Target: Phosphotyrosine protein phosphatase I domain-containing protein, from Flavobacteriales.

Target sequence: MKKILILCTGNSCRSQMADGILKENLPNSFLIKSAGTKPEPVNKYAIKAMNLININISKNESNHINDFDSIIFDYVITVCDNALEICPVFNNAIKHIHKSFRDPAKFKGNLKDTLNFYSEIRDEISLLLIKLIKEDILKEESC

Starting minibinder sequence: SEEKAKAKLKELEEKYKGKGGDILKYVLEEDDLAEILEAMIDDPYLSDERRAILEEALEYVKEELAQ

This is the structural model for those sequences.
């Protein structure tokens, strides 16, 4: 069984959208978890953006990375680029993959532009993760 | 009126319960119903099921606000 951990600071937006996308696109035999160093509730605009594409993350938990100290993950995917936010999780991971995405929670604008930005980030994450699944995660499994 | 529009959207949510109507819960969280509905409908990856529900909702909101 392959184990994937997705990390971001708050585990409220980017990593939650990534969690939903991985769960939608990987077999149920995969264990998928997400966590952060400063966990916050799942962001309401992330929930809305994901619901528009029929993925429900509204009941997802936001976890602290220490909740998974006892688990060795096959993949750890970091989605924010601040090196200080990347804890020394490499001891718990066989493979580390990093791709930063803009923080949509820092966007200032009206309701329409805010939702559109969250959806844009959702789509950027989708493109990366679908490619990663096909070219890396499932390719290695088929070996 | 806006209250009448919200009441109608709550009816639509129940009508489509289990069929994608849950999206209207998130519309009702916002103060500007027309703005959020138009933003959601513009999403290029919006499912056909949710698009139909949101378009029906937008018609009601426009009708009630025109009064």
């Amino acid at each position: 069984m392959k184990k994937i951990l997705i990390l971001c600071t708050g585990n409220s937006c980017r990593s939650q959208m990534a969690d939903g996308i991985l769960k939608e696109n990987l077999p149920n035999s995969f264990l998928i978890k997400s966590a952060g160093t400063k966990p916050e509730p799942v962001n309401k605009y992330a929930i809305k953006a994901m619901n528009l594409i029929n993925i429900n993350i509204s009941k997802n938990e936001s976890n602290h990375i220490n909740d998974f100290d006892s688990i060795i993950f096959d993949y750890v995917i970091t989605v924010c680029d601040n090196a200080l936010e990347i804890c020394p999780v490499f001891n718990n991971a066989i493979k580390h993959i990093h791709k930063s995405f803009r923080d949509p929670a820092k966007f200032k604008g009206n309701l329409k532009d805010t939702l559109n930005f969250y959806s844009e980030i959702r789509d950027e994450i989708s493109l990366l993760l679908i490619k990663l699944i096909k070219e890396d995660i499932l390719k290695e499994e088929s070996c | 009126s806006e209250e009448k529009a919200k009441a109608k959207l709550k009816e639509l949510e129940e009508k489509y319960k289990g069929k994608g109507g849950d999206i209207l819960k998130y519309v009702l969280e916002e103060d500007d119903l027309a703005e959020i509905l138009e933003a959601m409908i513009d999403d290029p990856y919006l499912s056909d099921e949710r698009r139909a529900i949101l378009e029906e909702a937008l018609e009601y909101v426009k009708e009630e606000l025109a009064q």

All structures and mutation effects described here come from computation, not from laboratory measurement.

## Variant 1: I36W

The mutation I36W, in helix 3 of the binder, is computed to be strongly unfavorable. In the starting design, I36 rests against target L111, a match between aliphatic side chains. The variant cannot be placed reliably on the target, perhaps because the indole ring is too large for this spot. The starting sequence remains the working design.

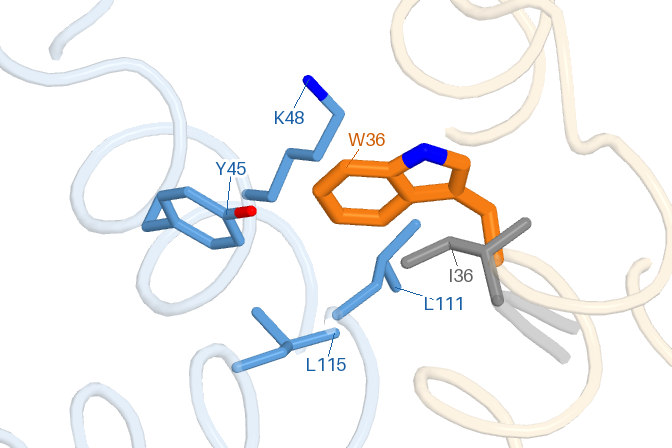
I36W near target Y45, K48, L111 and L115, with the old side chain in gray, the new one in orange and target residues in blue. In every panel, a dashed line is a polar contact in that particular model; some don't hold up in repeat predictions, and the text doesn't count them.

## Variant 2: D22N and I36V

With D22N in helix 2 and I36V in helix 3, predicted affinity falls. In the working design, D22 hydrogen-bonds to target N51 and I36 touches target L111, but the variant's binding geometry is uncertain. Asparagine removes a charge and valine shortens a hydrophobic side chain, and either could be responsible. Neither is kept.

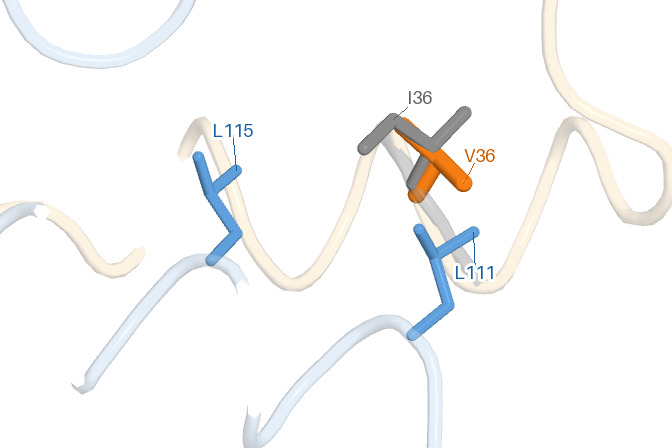
I36V beside target L111 and L115, with the variant laid onto the working design's pose.

## Variant 3: E30D and D43A

The loop mutations E30D and D43A make a much poorer predicted binder. Both original residues form salt bridges, E30 with target K48 and D43 with target R122, and D43 also hydrogen-bonds to target S119. No dependable complex emerges for the variant. Aspartate has less reach and alanine has no polar side chain, so both bridges may suffer. The pair is dropped.

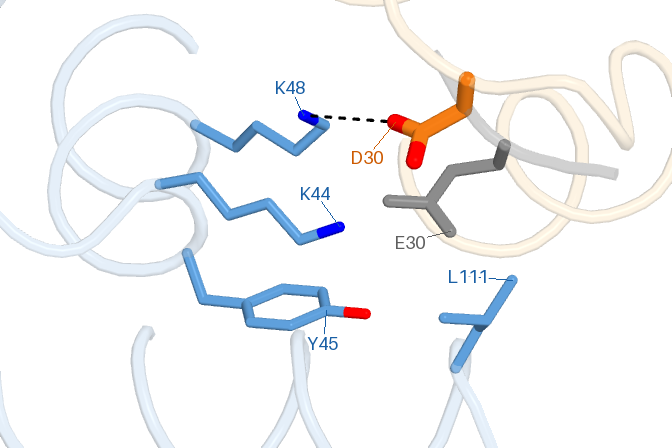
E30D among target K44, Y45, K48 and L111.

## Variant 4: I23M and E29R

Combining I23M and E29R in helix 2 is predicted to be very harmful. Beforehand, I23 lies against target N51 and L52, while E29 pairs with target K48. The new contacts are unresolved. Reversing the charge beside a lysine is a plausible cause, though the longer methionine cannot be cleared of blame. The working design is unchanged.

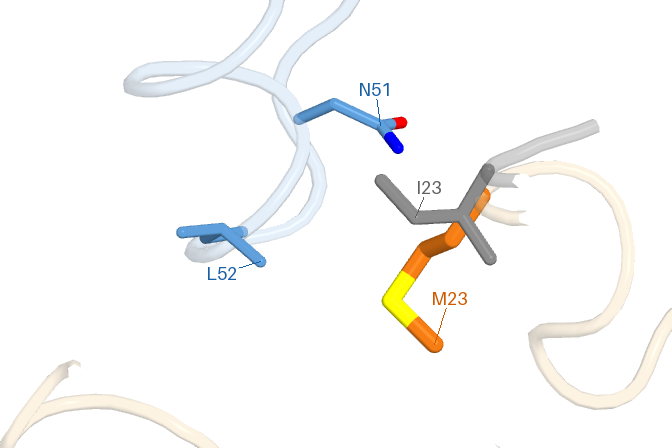
I23M next to target N51 and L52.

## Variant 5: E30L

The single loop mutation E30L underperforms in silico by a wide margin and is discarded. E30 touches target K48 and L111 and forms a salt bridge with that lysine. Leucine could in principle supply nonpolar contact, yet the variant finds no convincing binding position, which suggests that the carboxylate matters here.

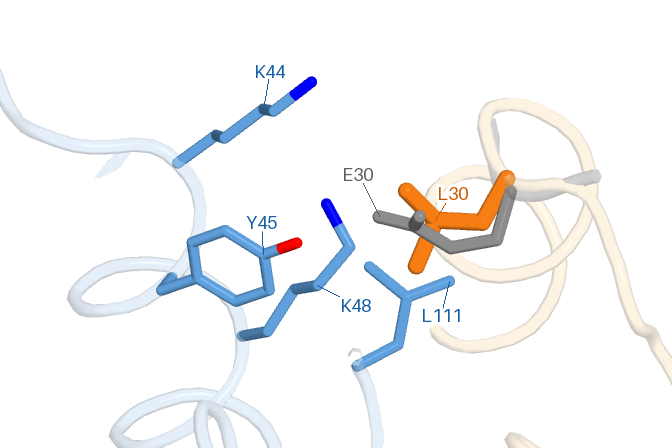
E30L with target K44, Y45, K48 and L111.

## Variant 6: A39G

With A39G in helix 3, predicted affinity rises sharply. The alanine sits against target K112, whereas glycine only grazes target K112, L115 and N116. The gains appear elsewhere: binder E30 adds a salt bridge to target K44, E35 reaches target N110, and I36 meets target L115. Meanwhile, binder D22 loses its hydrogen bond to target N51, and I23 leaves target N51 and L52.

Glycine usually costs helix stability, but removing the methyl group may let this helix settle closer to the target. A39G enters the working design.

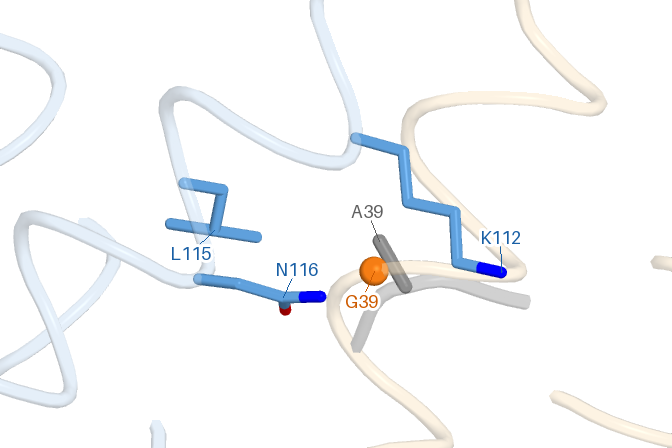
A39G facing target K112, L115 and N116.

## Variant 7: R50K

R50K, in helix 4, yields a better predicted binder. Lysine preserves the arginine's hydrogen bonds to target N51 and N54, including the one to the N51 backbone, while giving up packing against N51. Binder D22 and I23 recover their earlier contacts, although D42 loses a hydrogen bond to target N116. The slimmer cation may leave helix 2 more room to approach. R50K is carried forward alongside A39G.

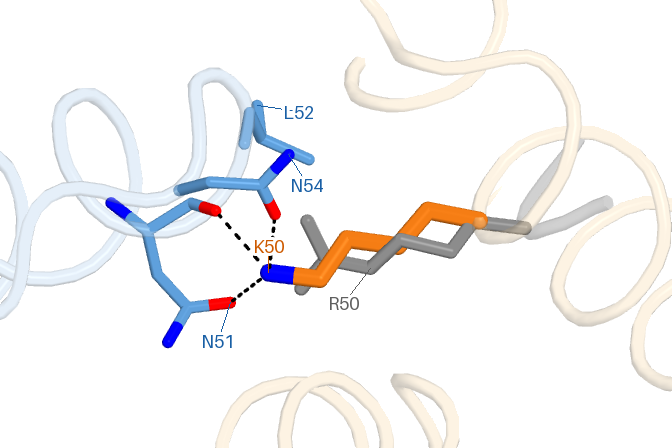
R50K beside target N51, L52 and N54.

## Variant 8: I23V and D42E

The variant with I23V in helix 2 and D42E in helix 3 outperforms the working design in silico. V23 retains only faint contact with target N51 and L52. E42 keeps the salt bridge to target K112, now also lies along that side chain, and hydrogen-bonds to target N116. Glutamate's extra reach is an appealing explanation, but neither mutation is tested alone. Both join the working design.

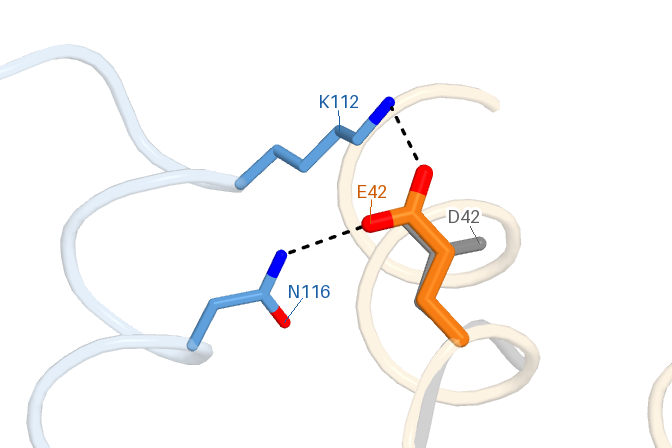
D42E with target K112 and N116.

## Variant 9: Y26L and E29R

Together, Y26L and E29R in helix 2 are computed to be highly unfavorable. L26 touches target I47, K48 and N51, as the tyrosine does, but R29 loses the salt bridge to target K48 and finds no lasting partner. New contacts from binder I36 and M40 to that lysine do not compensate. Both variants containing E29R fare badly, which points to charge repulsion without isolating it, and the lost aromatic ring may also count. Neither mutation is retained.

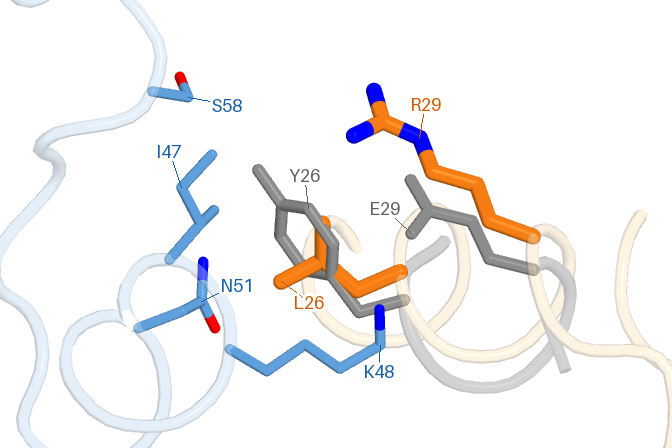
Y26L and E29R near target I47, K48, N51 and S58.

## Variant 10: Y45F

The binder loop mutation Y45F is predicted to be harmless, with no clear gain. Either ring leans on target D123, so the hydroxyl appears to contribute little. The working design keeps its tyrosine.

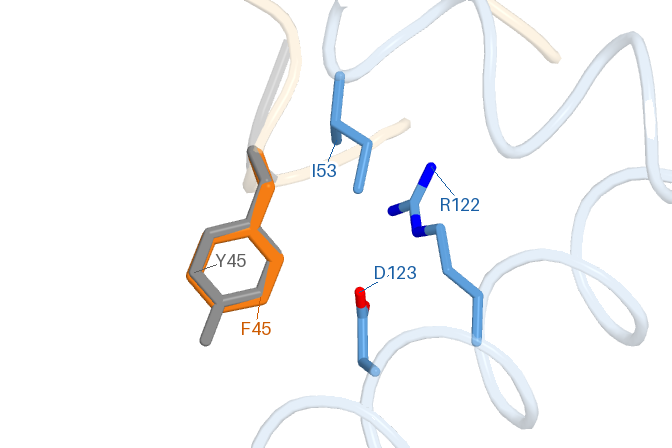
Binder Y45F near target I53, R122 and D123.

## Variant 11: I36W and K50N

Predicted affinity falls steeply with I36W in helix 3 and K50N in helix 4. In the working design, I36 contacts target L111 and L115, and K50 hydrogen-bonds to target N51 and N54. The variant's placement is too uncertain to assign contacts. Tryptophan alone is very damaging in variant 1 and could account for this result, leaving the effect of the shorter, neutral asparagine unknown. Both are set aside.

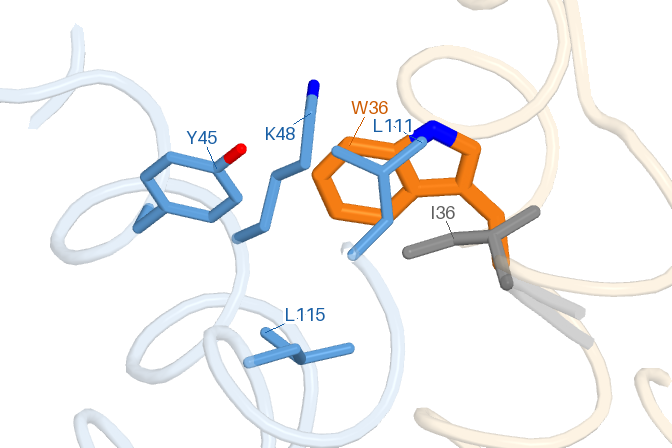
I36W among target Y45, K48, L111 and L115.

## Variant 12: A7E

A7E, in helix 1, leaves predicted affinity essentially level. Neither alanine nor glutamate makes sustained contact with the target, which fits a position away from the interface. The mutation is not adopted.

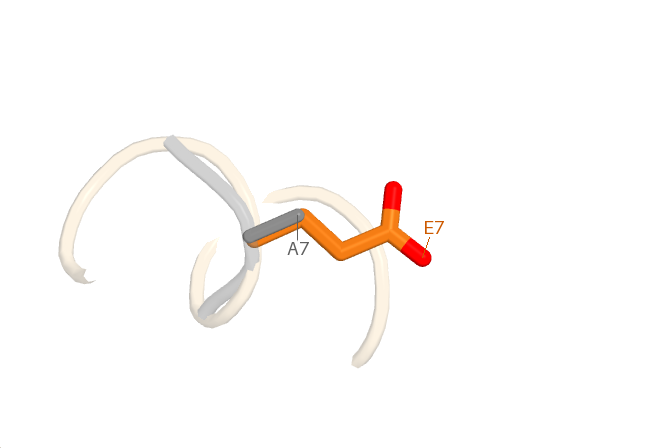
A7E, with no target residue close enough to be drawn.

## Variant 13: E42F and L46F

Introducing E42F in helix 3 and L46F in the following loop gives a far poorer predicted binder. Phenylalanine cannot reproduce the salt bridge from E42 to target K112 or its hydrogen bond to target N116. At position 46, it adds bulk where leucine meets target L52. Without a trustworthy model of the complex, lost polar bonds and crowding both remain possible causes. The working design stands.

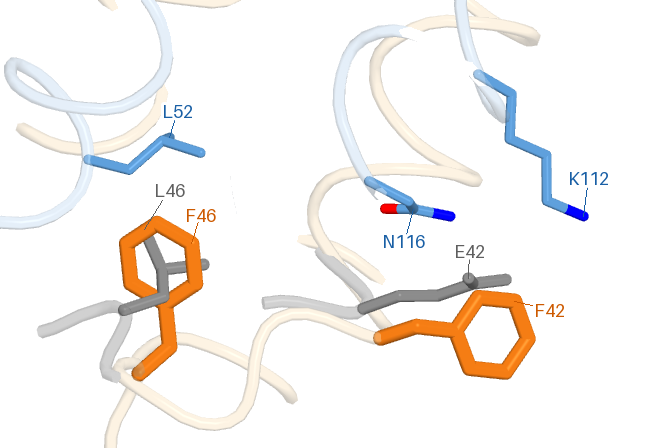
E42F and L46F with target L52, K112 and N116.

## Variant 14: Y26F and L46E

A variant carrying Y26F in helix 2 and the loop mutation L46E underperforms in silico. F26 still covers target I47, K48 and N51, and E46 still meets target L52. Binder M40 and K50 even gain contact with target K48 and N51, respectively, so the contact pattern does not explain the decline. A carboxylate against a leucine may be costly, but so may the missing hydroxyl. Neither mutation goes forward.

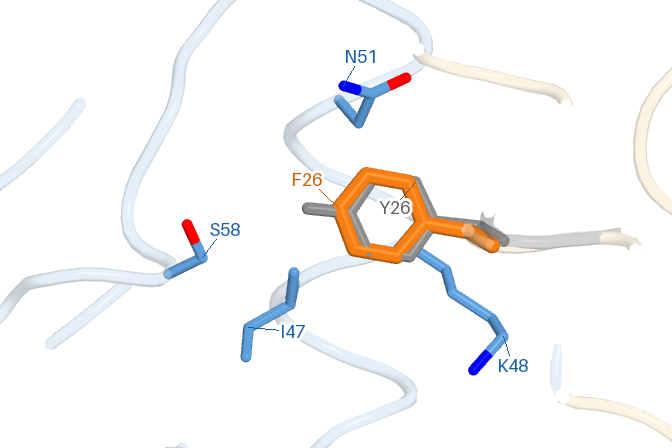
Y26F beside target I47, K48, N51 and S58.

## Variant 15: Y26R and I36K

Y26R in helix 2, paired with I36K in helix 3, is predicted to be severely harmful. Y26 normally lies over target I47, K48 and N51, and I36 against target L111 and L115. The variant has no well-defined bound arrangement. Both mutations put positive charge at packing positions near target lysines, probably a poor chemical match, and both are rejected.

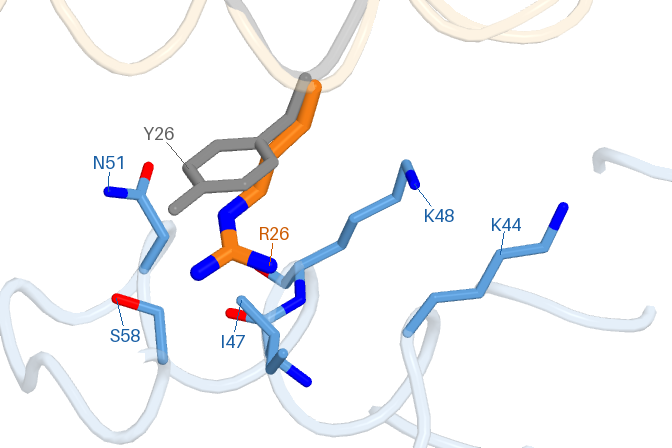
Y26R near target K44, I47, K48 and N51, with the variant laid onto the working design's pose.

## Variant 16: L46I

In the loop before helix 4, L46I is computed to be neutral. Isoleucine maintains the contact with target L52, and binder M40 picks up target K48. The position seems to accept either branching pattern in a hydrophobic side chain of this size. L46 stays.

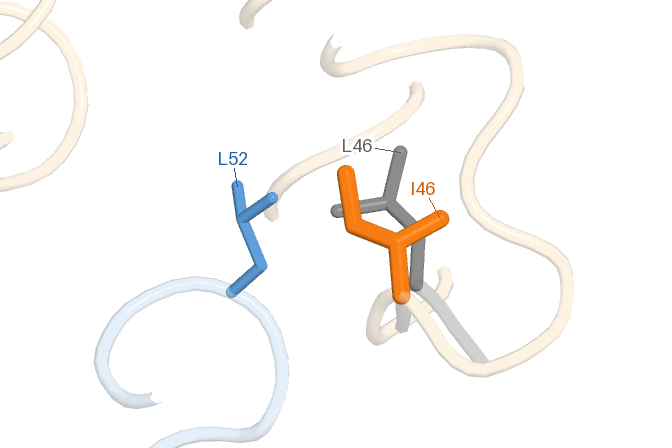
L46I against target L52.

## Variant 17: D43N

Predicted affinity falls with the loop mutation D43N. Asparagine preserves the contact with target L52 and the hydrogen bond to target S119, but the salt bridge to target R122 becomes a hydrogen bond. Binder E42 also loses its bond to target N116. Since the two side chains are nearly the same shape, aspartate's attraction to target R122 appears to outweigh any repulsion from nearby target D123. D43 is retained.

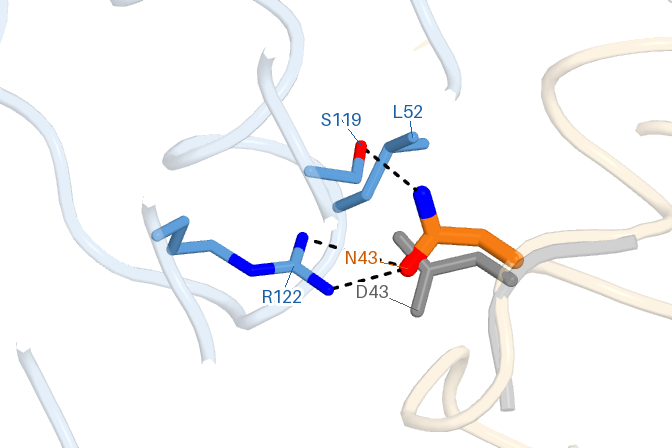
D43N with target L52, S119 and R122.

## Variant 18: G39L

G39L, in helix 3, underperforms heavily in silico. Leucine makes fuller local contact than glycine, pressing against target L111 and K112. However, binder E30 loses its salt bridge to target K44, and E35 loses both its contact with target N110 and its hydrogen bond to the backbone of target L111. This undoes some of the gains from A39G and supports the idea that a side chain here props the surfaces apart. Glycine remains.

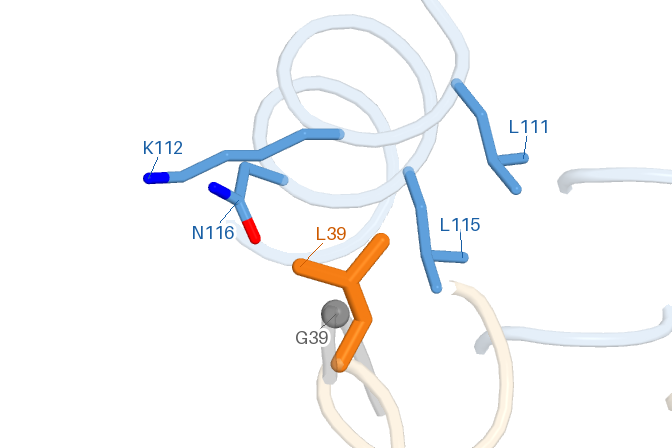
G39L facing target L111, K112, L115 and N116.

## Variant 19: E42Q

With E42Q in helix 3, predicted affinity holds about steady. Glutamine keeps the hydrogen bond to target N116 but gives up both the salt bridge and the packing with target K112. The charge therefore seems dispensable here, possibly because reaching target N116 matters more. The working design keeps E42.

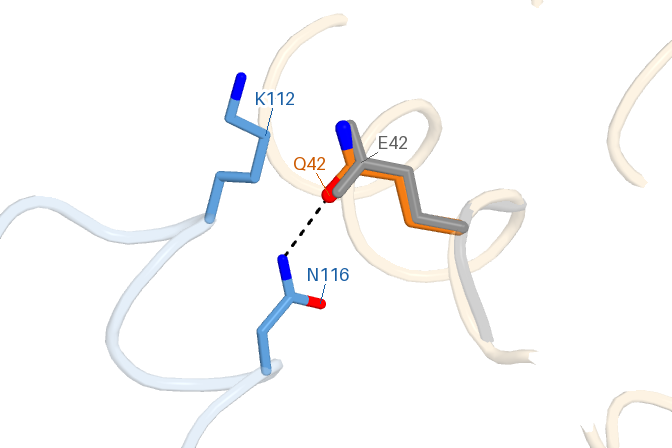
E42Q beside target K112 and N116.

## Final design

The best design overall is variant 8, which carries I23V, A39G, D42E and R50K. It is a far better predicted binder than the starting design, and its interface is modelled with confidence.

Final sequence: SEEKAKAKLKELEEKYKGKGGDVLKYVLEEDDLAEILEGMIEDPYLSDEKRAILEEALEYVKEELAQ

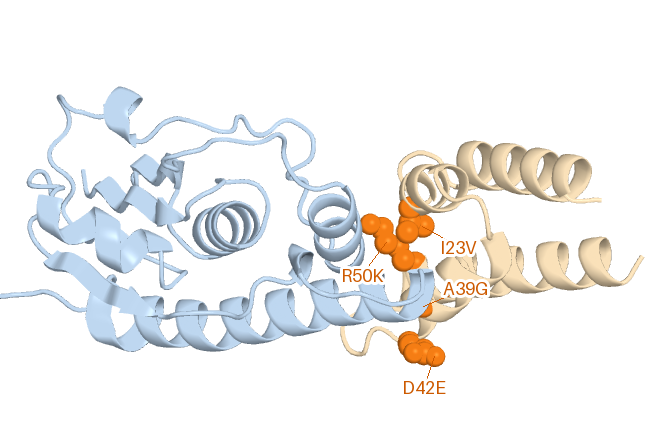
The final complex, with the target in pale blue, the binder in pale orange and the side chains that differ from the start as orange spheres.

## What the predictions favor

The predictions favor a close fit between binder helix 3 and the target stretch from N110 to N116. Glycine suits position 39 far better than alanine or leucine. Around it, E35 bonds to the target backbone, I36 meets target L111 and L115, and M40 meets target L52 and L115. A medium aliphatic residue looks best at position 36: tryptophan is strongly disfavored, while valine and lysine appear only in unfavorable double mutants.

Acidic residues are favored opposite the target's basic ones, most clearly E30 facing target K44 and K48, and D43 facing target R122. E29 probably helps at target K48, though it is never changed alone. Position 42 accepts glutamate or glutamine, both of which reach target N116.

Near target N51 and N54, lysine is preferred to arginine at position 50, with binder D22 and Y26 also engaging target N51. Leucine or isoleucine serves at binder position 46, either tyrosine or phenylalanine at 45, and position 7 tolerates glutamate. For predicted affinity, the main things to avoid are bulk at binder positions 36 and 39, loss of the acids at 30 and 43, and, less certainly, positive charge at 26, 29 or 36.